Side-chain edits in a minibinder against the Sec3 N-terminal domain

The starting design is a 78-residue, three-helix minibinder modelled against a Sec3 PIP2-binding N-terminal domain-containing protein from Euteleostomi. All structures and binding effects described here are computed, not measured.

Target sequence: MSAKSAINKAVFTPHDEKMLAAVQVKRRTKKKIPFLATGGQGDYMTFICLSVTNKKPSHVSITKVKQFPGSSSFAKRSMWTIDQLRQVNGCDPNKDCPEFDLAFDNAFDQWVAGSAGEKCTFIQILHHTCQRYSSQSKPEFVNCQSKLLGGKRHSDKTHHLSCSY

Starting design: LEGMSPEEIEALARVMARITLREAREAYPQPEPLQDLIFDYRENRRIAARSGSIRARFVLRAAELMLQYFEEEERRRQ

Here is the predicted structure of the unmutated complex.
Amino acid sequence: MSAKSAINKAVFTPHDEKMLAAVQVKRRTKKKIPFLATGGQGDYMTFICLSVTNKKPSHVSITKVKQFPGSSSFAKRSMWTIDQLRQVNGCDPNKDCPEFDLAFDNAFDQWVAGSAGEKCTFIQILHHTCQRYSSQSKPEFVNCQSKLLGGKRHSDKTHHLSCSY
Amino acid sequence: LEGMSPEEIEALARVMARITLREAREAYPQPEPLQDLIFDYRENRRIAARSGSIRARFVLRAAELMLQYFEEEERRRQ
């Protein structure tokens, strides 16, 4: 069973939710902190997950999930409603990069995905989900390549962002 | 660490714990990411506890102290 399927079954299905996307991440930091560097043995795997309730009215959540080393167990660390997301920063508007930042009222999380492709897939789904389910308080998407935003827009099939290719 | 008494090693661990906590708060001023890093430290300590080296024991002791100081500081902030 893939890690994403295991997370959905363990964390979201019991609460009558469906996971829409997940991305494995590590923290990106500019400052070296003694003893807090997570590059040592035994670091937990961290996933940022996007989910929706199965029953109406639909509620969308962003959840930080950790997996213990050597275990199939998952720990839900933090959960936000999609309306608490303020900004998604793609970090480089011109080139593929695996870095992205998420800003919430109580958190500013700087992440590195396993690859630029994994970041791209996650942000595409996140952007589409925000367009579909955020009613009034949409997050700002900044420093995002057009492909992160154009490929997942639910009904916007015009080519204003993707007309170059 | 070589040549240090247990008392000197403990004193050093206390200093490192204070410095580490201060730097963590400076790097992560928002409450959620700081608490998330503290959780990582708590759980990683359980995983690393089996090493017998004096360096590993020092690191684990400093982490334990840092967690105690974090909890004490959070109590005072209430």
């Amino acid at each position: 069973m893939s890690a994403k399927s295991a997370i959905n079954k363990a964390v979201f299905t019991p609460h009558d939710e469906k996971m829409l996307a997940a991305v494995q991440v590590k923290r990106r930091t500019k400052k070296k902190i003694p003893f807090l560097a997570t590059g040592g043995q035994g670091d937990y795997m961290t996933f940022i997950c996007l989910s929706v309730t199965n029953k109406k009215p639909s509620h969308v959540s962003i959840t930080k999930v950790k997996q213990f080393p050597g275990s199939s167990s998952f720990a839900k660390r933090s959960m936000w409603t999609i309306d608490q997301l303020r900004q998604v920063n793609g970090c480089d508007p011109n080139k593929d990069c695996p870095e992205f930042d998420l800003a919430f009222d109580n958190a500013f999380d700087q992440w590195v995905a396993g690859s630029a492709g994994e970041k791209c897939t996650f942000i595409q789904i996140l952007h589409h989900t925000c367009q579909r389910y955020s009613s009034q308080s949409k997050p700002e998407f900044v420093n995002c390549q057009s492909k992160l935003l154009g490929g997942k827009r639910h009904s916007d099939k015009t080519h204003h962002l993707s007309c170059s290719y | 660490l070589e040549g240090m008494s247990p008392e000197e090693i403990e004193a050093l661990a206390r200093v490192m714990a204070r410095i580490t906590l201060r730097e963590a708060r400076e790097a992560y001023p928002q409450p959620e990411p700081l608490q998330d890093l503290i959780f990582d430290y708590r759980e990683n300590r359980r995983i690393a506890a089996r090493s017998g080296s004096i360096r590993a024991r020092f690191v684990l002791r400093a982490a334990e102290l840092m967690l105690q100081y974090f909890e004490e500081e959070e109590r005072r902030r209430q």

Binder helix 2 lies against the target's strands, where its Glu32, Asp36 and Asp40 form salt bridges within a basic cluster of target Arg27, Lys64, Lys66 and Arg77. All three binder helices touch target Phe35, which projects from a short helix. Each mutant is made from, and compared with, the best design so far, called the template.

1. T20L, in helix 1, leaves predicted binding unchanged. Leucine rests against target Phe35 as threonine does, so the larger side chain adds no partner. Meanwhile binder Met16 loses Phe35, and binder Gln30 and Pro31 lose target Asn106.

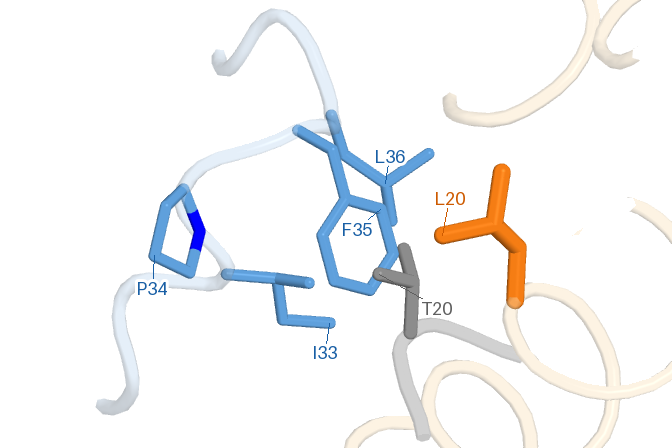
T20L beside target Ile33, Pro34, Phe35 and Leu36, with the old side chain gray, the new one orange and target residues blue. The close-ups each come from a single predicted structure, whose polar contacts are dashed; the text follows the consensus of the predictions, so the two can differ.

2. E23L, E43I and A62M, one in each helix, are together computed to be neutral. Binder position 23 lets go of target Lys31, position 43 keeps target Phe68 but loses Tyr44, and Met62 only grazes the target Phe35 that alanine contacts. The extra hydrophobic surface yields no new packing.

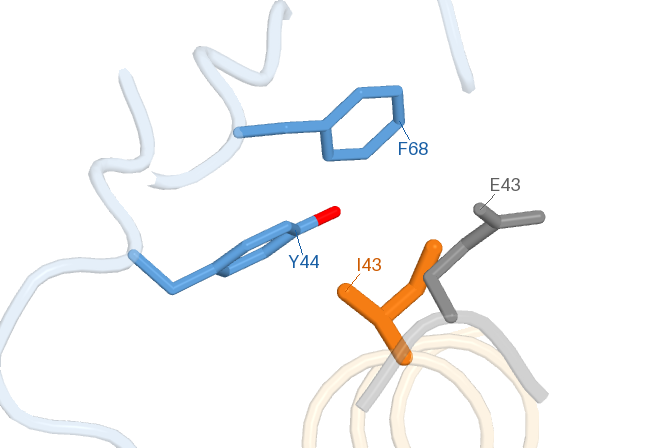
E43I with target Tyr44 and Phe68.

3. Y28T, D36N and L37P are predicted to weaken binding greatly. In the template, binder Tyr28 leans on target Arg27 from a loop, and binder Asp36 pairs with the whole basic cluster. The mutant cannot be placed reliably. Lost charge and a proline within helix 2 are plausible causes, but their shares cannot be separated.

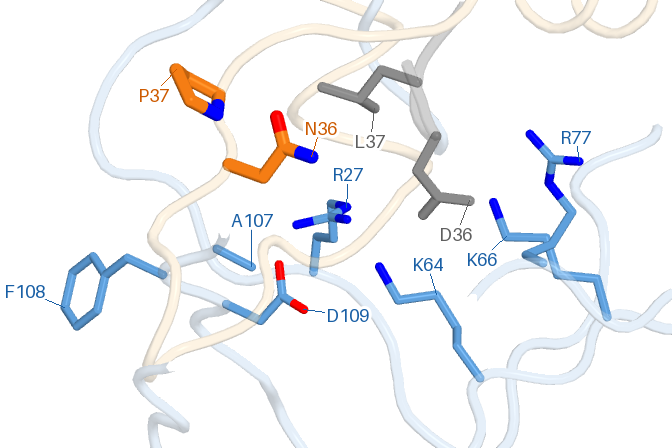
D36N and L37P laid onto the template's pose, with target Arg27, Lys64, Lys66 and Arg77.

4. F58Y, in helix 3, is expected neither to help nor to hurt. Phenylalanine touches target Phe35, whereas tyrosine finds no lasting partner, suggesting that this particular aromatic contact is dispensable.

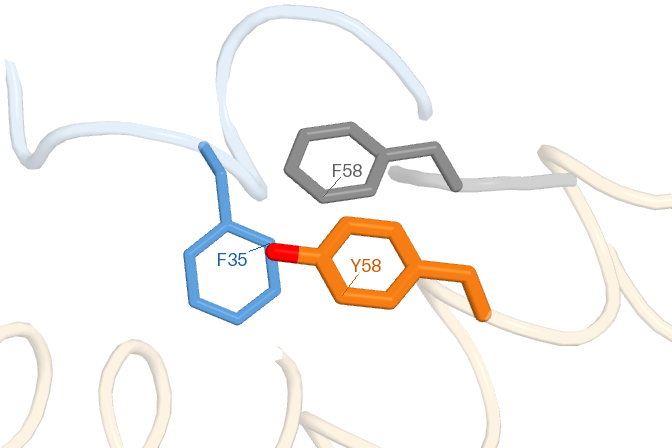
F58Y with target Phe35.

5. For E32K, the predicted effect is negative. Binder Glu32 forms a salt bridge with target Lys64, hydrogen-bonds to Ser78 and the Asn106 backbone, and lies against Trp80 and Ala107. With lysine, the binding geometry becomes uncertain. Although target Asp109 is close and might welcome a positive charge, pairing with Lys64 appears to matter more.

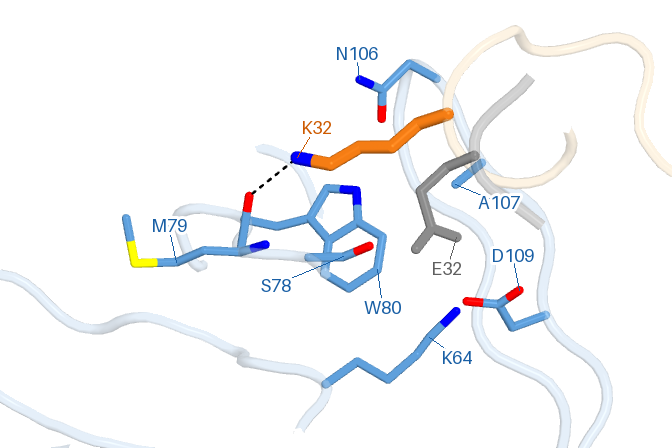
E32K with target Lys64, Ser78, Trp80, Asn106 and Asp109.

6. With E43M, in helix 2, predicted binding is essentially unchanged. Methionine gives up the glutamate's contacts with target Tyr44 and Phe68. As in mutant 2, this position seems to contribute little.

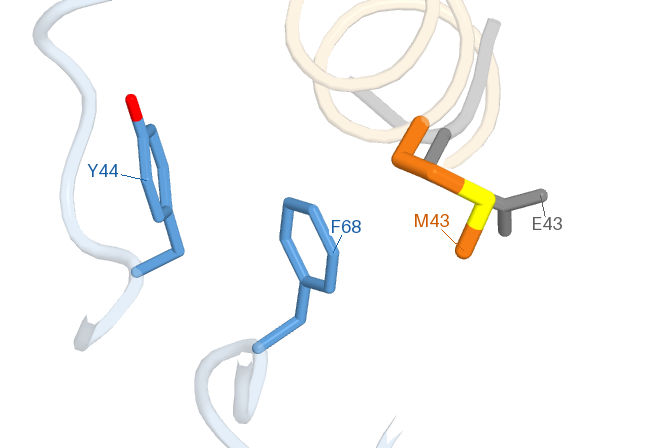
E43M with target Tyr44 and Phe68.

7. P33Y, D36Y and N44V, all in helix 2, are computed to be unfavorable. In the template, binder Pro33 sits against target Ala107, and binder Asn44 skims target Gly42 and Tyr44. No dependable arrangement emerges for the mutant. Tyrosine cannot replace the salt bridges of binder Asp36, a likely cost, though the other edits may contribute.

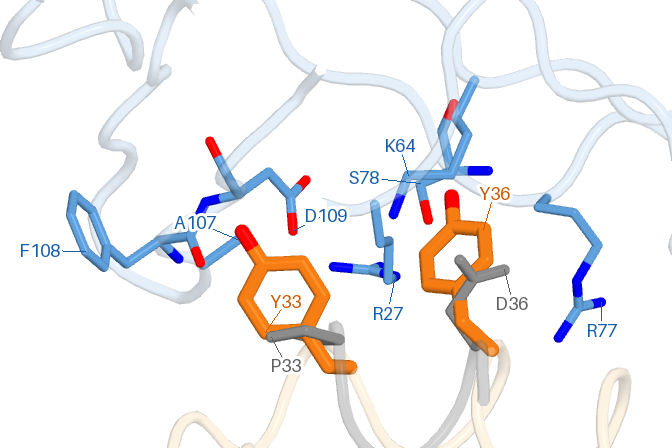
D36Y and P33Y laid onto the template's pose, with target Arg27, Lys64, Arg77 and Ala107.

8. D40Q is expected to hurt binding. Binder Asp40 pairs with target Lys66, and with glutamine the binder's placement is in doubt. An amide can still form hydrogen bonds, so the missing charge or the added length is probably responsible.

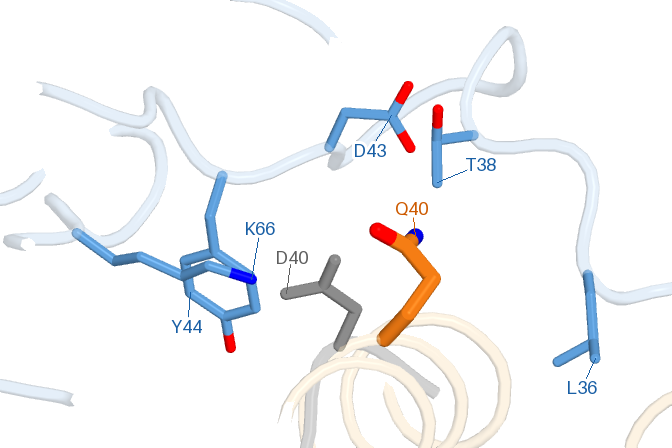
D40Q laid onto the template's pose, with target Leu36, Tyr44 and Lys66.

9. The predicted effect of V59Y, in helix 3, is negligible. Both valine and tyrosine contact target Phe35, so the ring is accommodated without reaching any further partner.

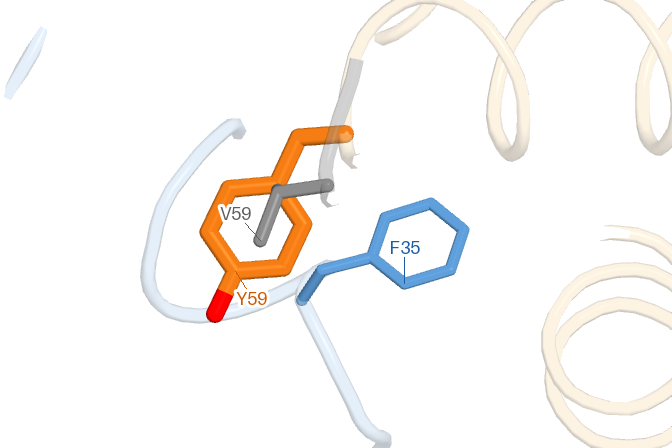
V59Y with target Phe35.

10. A27L, at the end of helix 1, is computed to be neutral. Alanine scarcely reaches target Ile33, while leucine lies against both Ile33 and Lys31 in the target loop. The contacts do not explain why this brings no benefit.

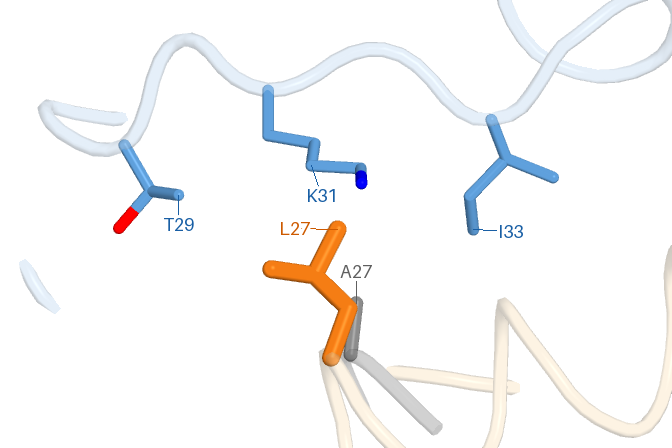
A27L with target Thr29, Lys31 and Ile33.

11. D36Q is predicted to weaken binding. It removes the carboxylate that bridges target Arg27, Lys64, Lys66 and Arg77, and the complex is no longer well defined. This mutant isolates the position and agrees with mutants 3 and 7, which also put neutral residues there: the basic cluster appears to need a negative partner.

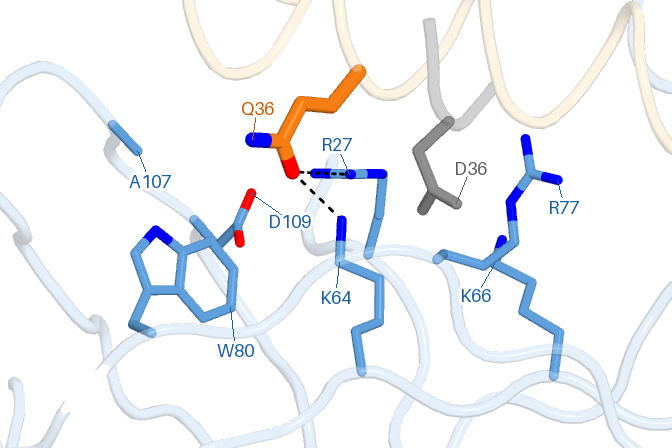
D36Q with target Arg27, Lys64, Lys66 and Arg77.

12. With E26K, P33Q and R57I, predicted binding is reduced. Binder Glu26 in helix 1 normally pairs with target Lys31, binder Pro33 touches target Ala107, and binder Arg57 in helix 3 has no stable target contact. The mutant's position is uncertain. Repulsion between lysines or loss of the proline's rigidity could be at work, but no edit is isolated.

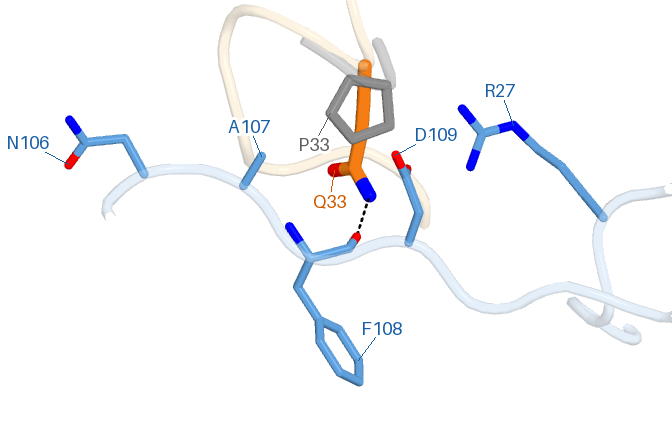
P33Q with target Arg27, Asn106, Ala107 and Asp109.

13. F39L, R45S and A48L, all in helix 2, are predicted to strengthen binding greatly. Binder Leu39 keeps target Arg77 but drops the phenylalanine's contacts with Lys66 and Phe68. Binder Leu48 now meets target Gly39, which binder Ser45 brushes; neither position had a steady partner before. Binder Asp36 gains a backbone hydrogen bond and Asp40 a salt bridge, both with target Arg77, and binder Ala27 reaches target Lys31. A smaller residue at 39 may let the acids engage more fully, and removing an arginine may suit this basic surface, but the gain belongs to the set. This mutant becomes the template.

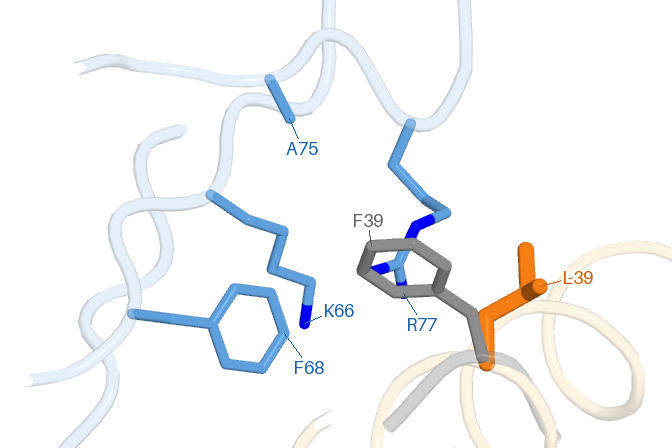
F39L with target Lys66, Phe68 and Arg77.

14. Y41F, in helix 2, is computed to be favorable. In the template, the tyrosine hydrogen-bonds to target Thr38 and the Phe35 backbone. Phenylalanine forfeits these bonds but stays against target Phe35, Leu36 and Gly39, while binder Ile47 gains target Phe68 and binder Val59 gains target Phe35. The hydroxyl's bonds may not repay the cost of burying it. The edit is carried forward.

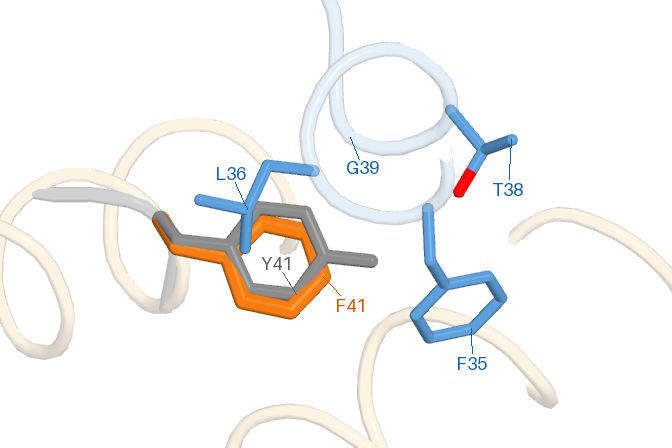
Y41F with target Phe35, Leu36, Thr38 and Gly39.

15. A24L, in helix 1, improves predicted binding. Alanine hardly reaches target Ile33, whereas leucine nestles against Ile33 and Leu36, probably filling a hydrophobic gap. Binder Glu23, Leu37 and Asn44 gain target Ile33, Arg27 and Tyr44, respectively, although binder Leu37 leaves target Leu36. The edit joins the template.

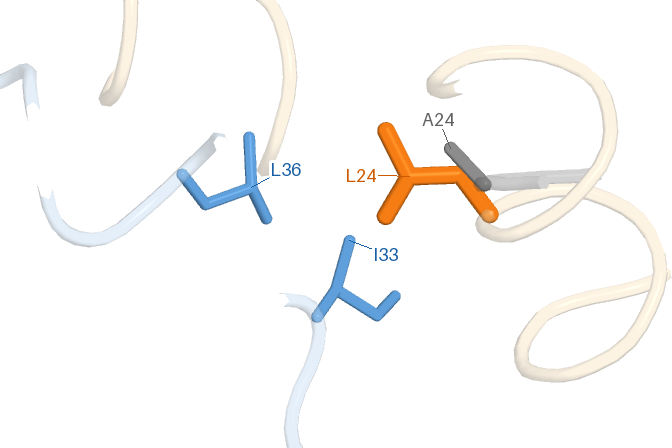
A24L with target Ile33 and Leu36.

16. For P33H, L37F and F41W, all in helix 2, the predicted effect is strongly negative. Binder His33 trades target Ala107 for hydrogen bonds to Arg27, Asp109 and the Phe108 backbone. Binder Phe37 moves from target Arg27 to Ile33 and Ala37, and binder Trp41 touches target Leu36 and Ala37 but loses Phe35 and Gly39. The whole binder shifts, with its Met16 and Thr20 slipping from target Phe35 onto neighboring residues. The combined bulk seems to disturb the fit more than the new hydrogen bonds can offset.

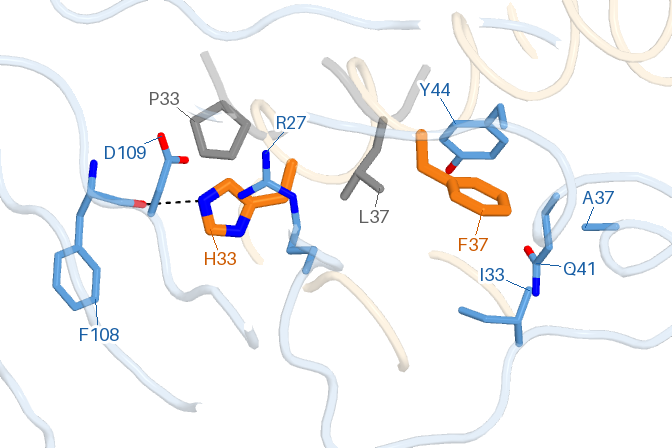
P33H and L37F with target Arg27, Ile33, Ala37, Phe108 and Asp109.

17. E23W, in helix 1, is expected to make little difference. Glutamate lies against target Ile33, which tryptophan only skims, and binder Val59 loses target Phe35. As in mutant 2, a hydrophobic residue here finds no firm partner.

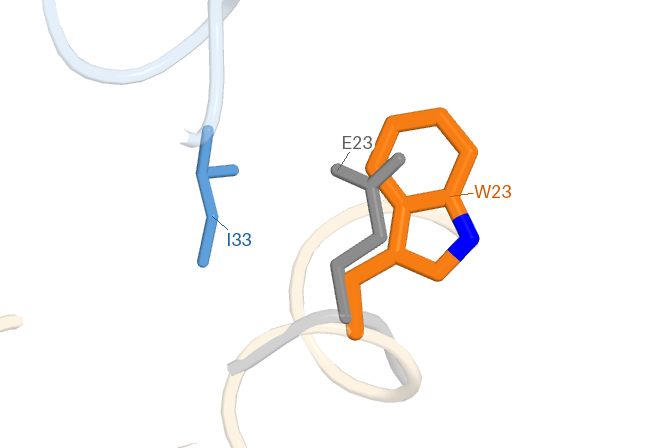
E23W with target Ile33.

The best design overall is mutant 15, which carries A24L, F39L, Y41F, R45S and A48L. Its interface is modelled with confidence, and its predicted binding is much improved over the start.

Final design: LEGMSPEEIEALARVMARITLRELREAYPQPEPLQDLILDFRENSRILARSGSIRARFVLRAAELMLQYFEEEERRRQ

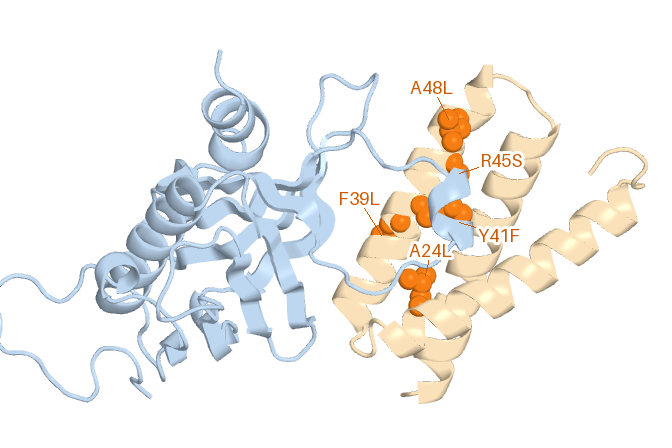
The final complex, with the target pale blue, the binder pale orange and side chains that differ from the start as orange spheres.

The predictions favor an acidic face on binder helix 2, with Glu32, Asp36 and Asp40 meeting target Arg27, Lys64, Lys66 and Arg77. Beside it, they favor well-fitted nonpolar side chains around target Ile33, Phe35, Leu36 and Gly39: leucine at binder position 24 and phenylalanine rather than tyrosine at 41. Binder Leu39, Ser45 and Leu48 are favored as a group. Positions 20, 23, 27, 43, 58, 59 and 62 tolerate the replacements tried without predicted gain, so hydrophobicity alone is not enough. The predictions argue against neutralizing or reversing the central acids and, on the evidence of combined edits only, against replacing binder Pro33, putting proline at 37, or crowding 33, 37 and 41 with larger rings.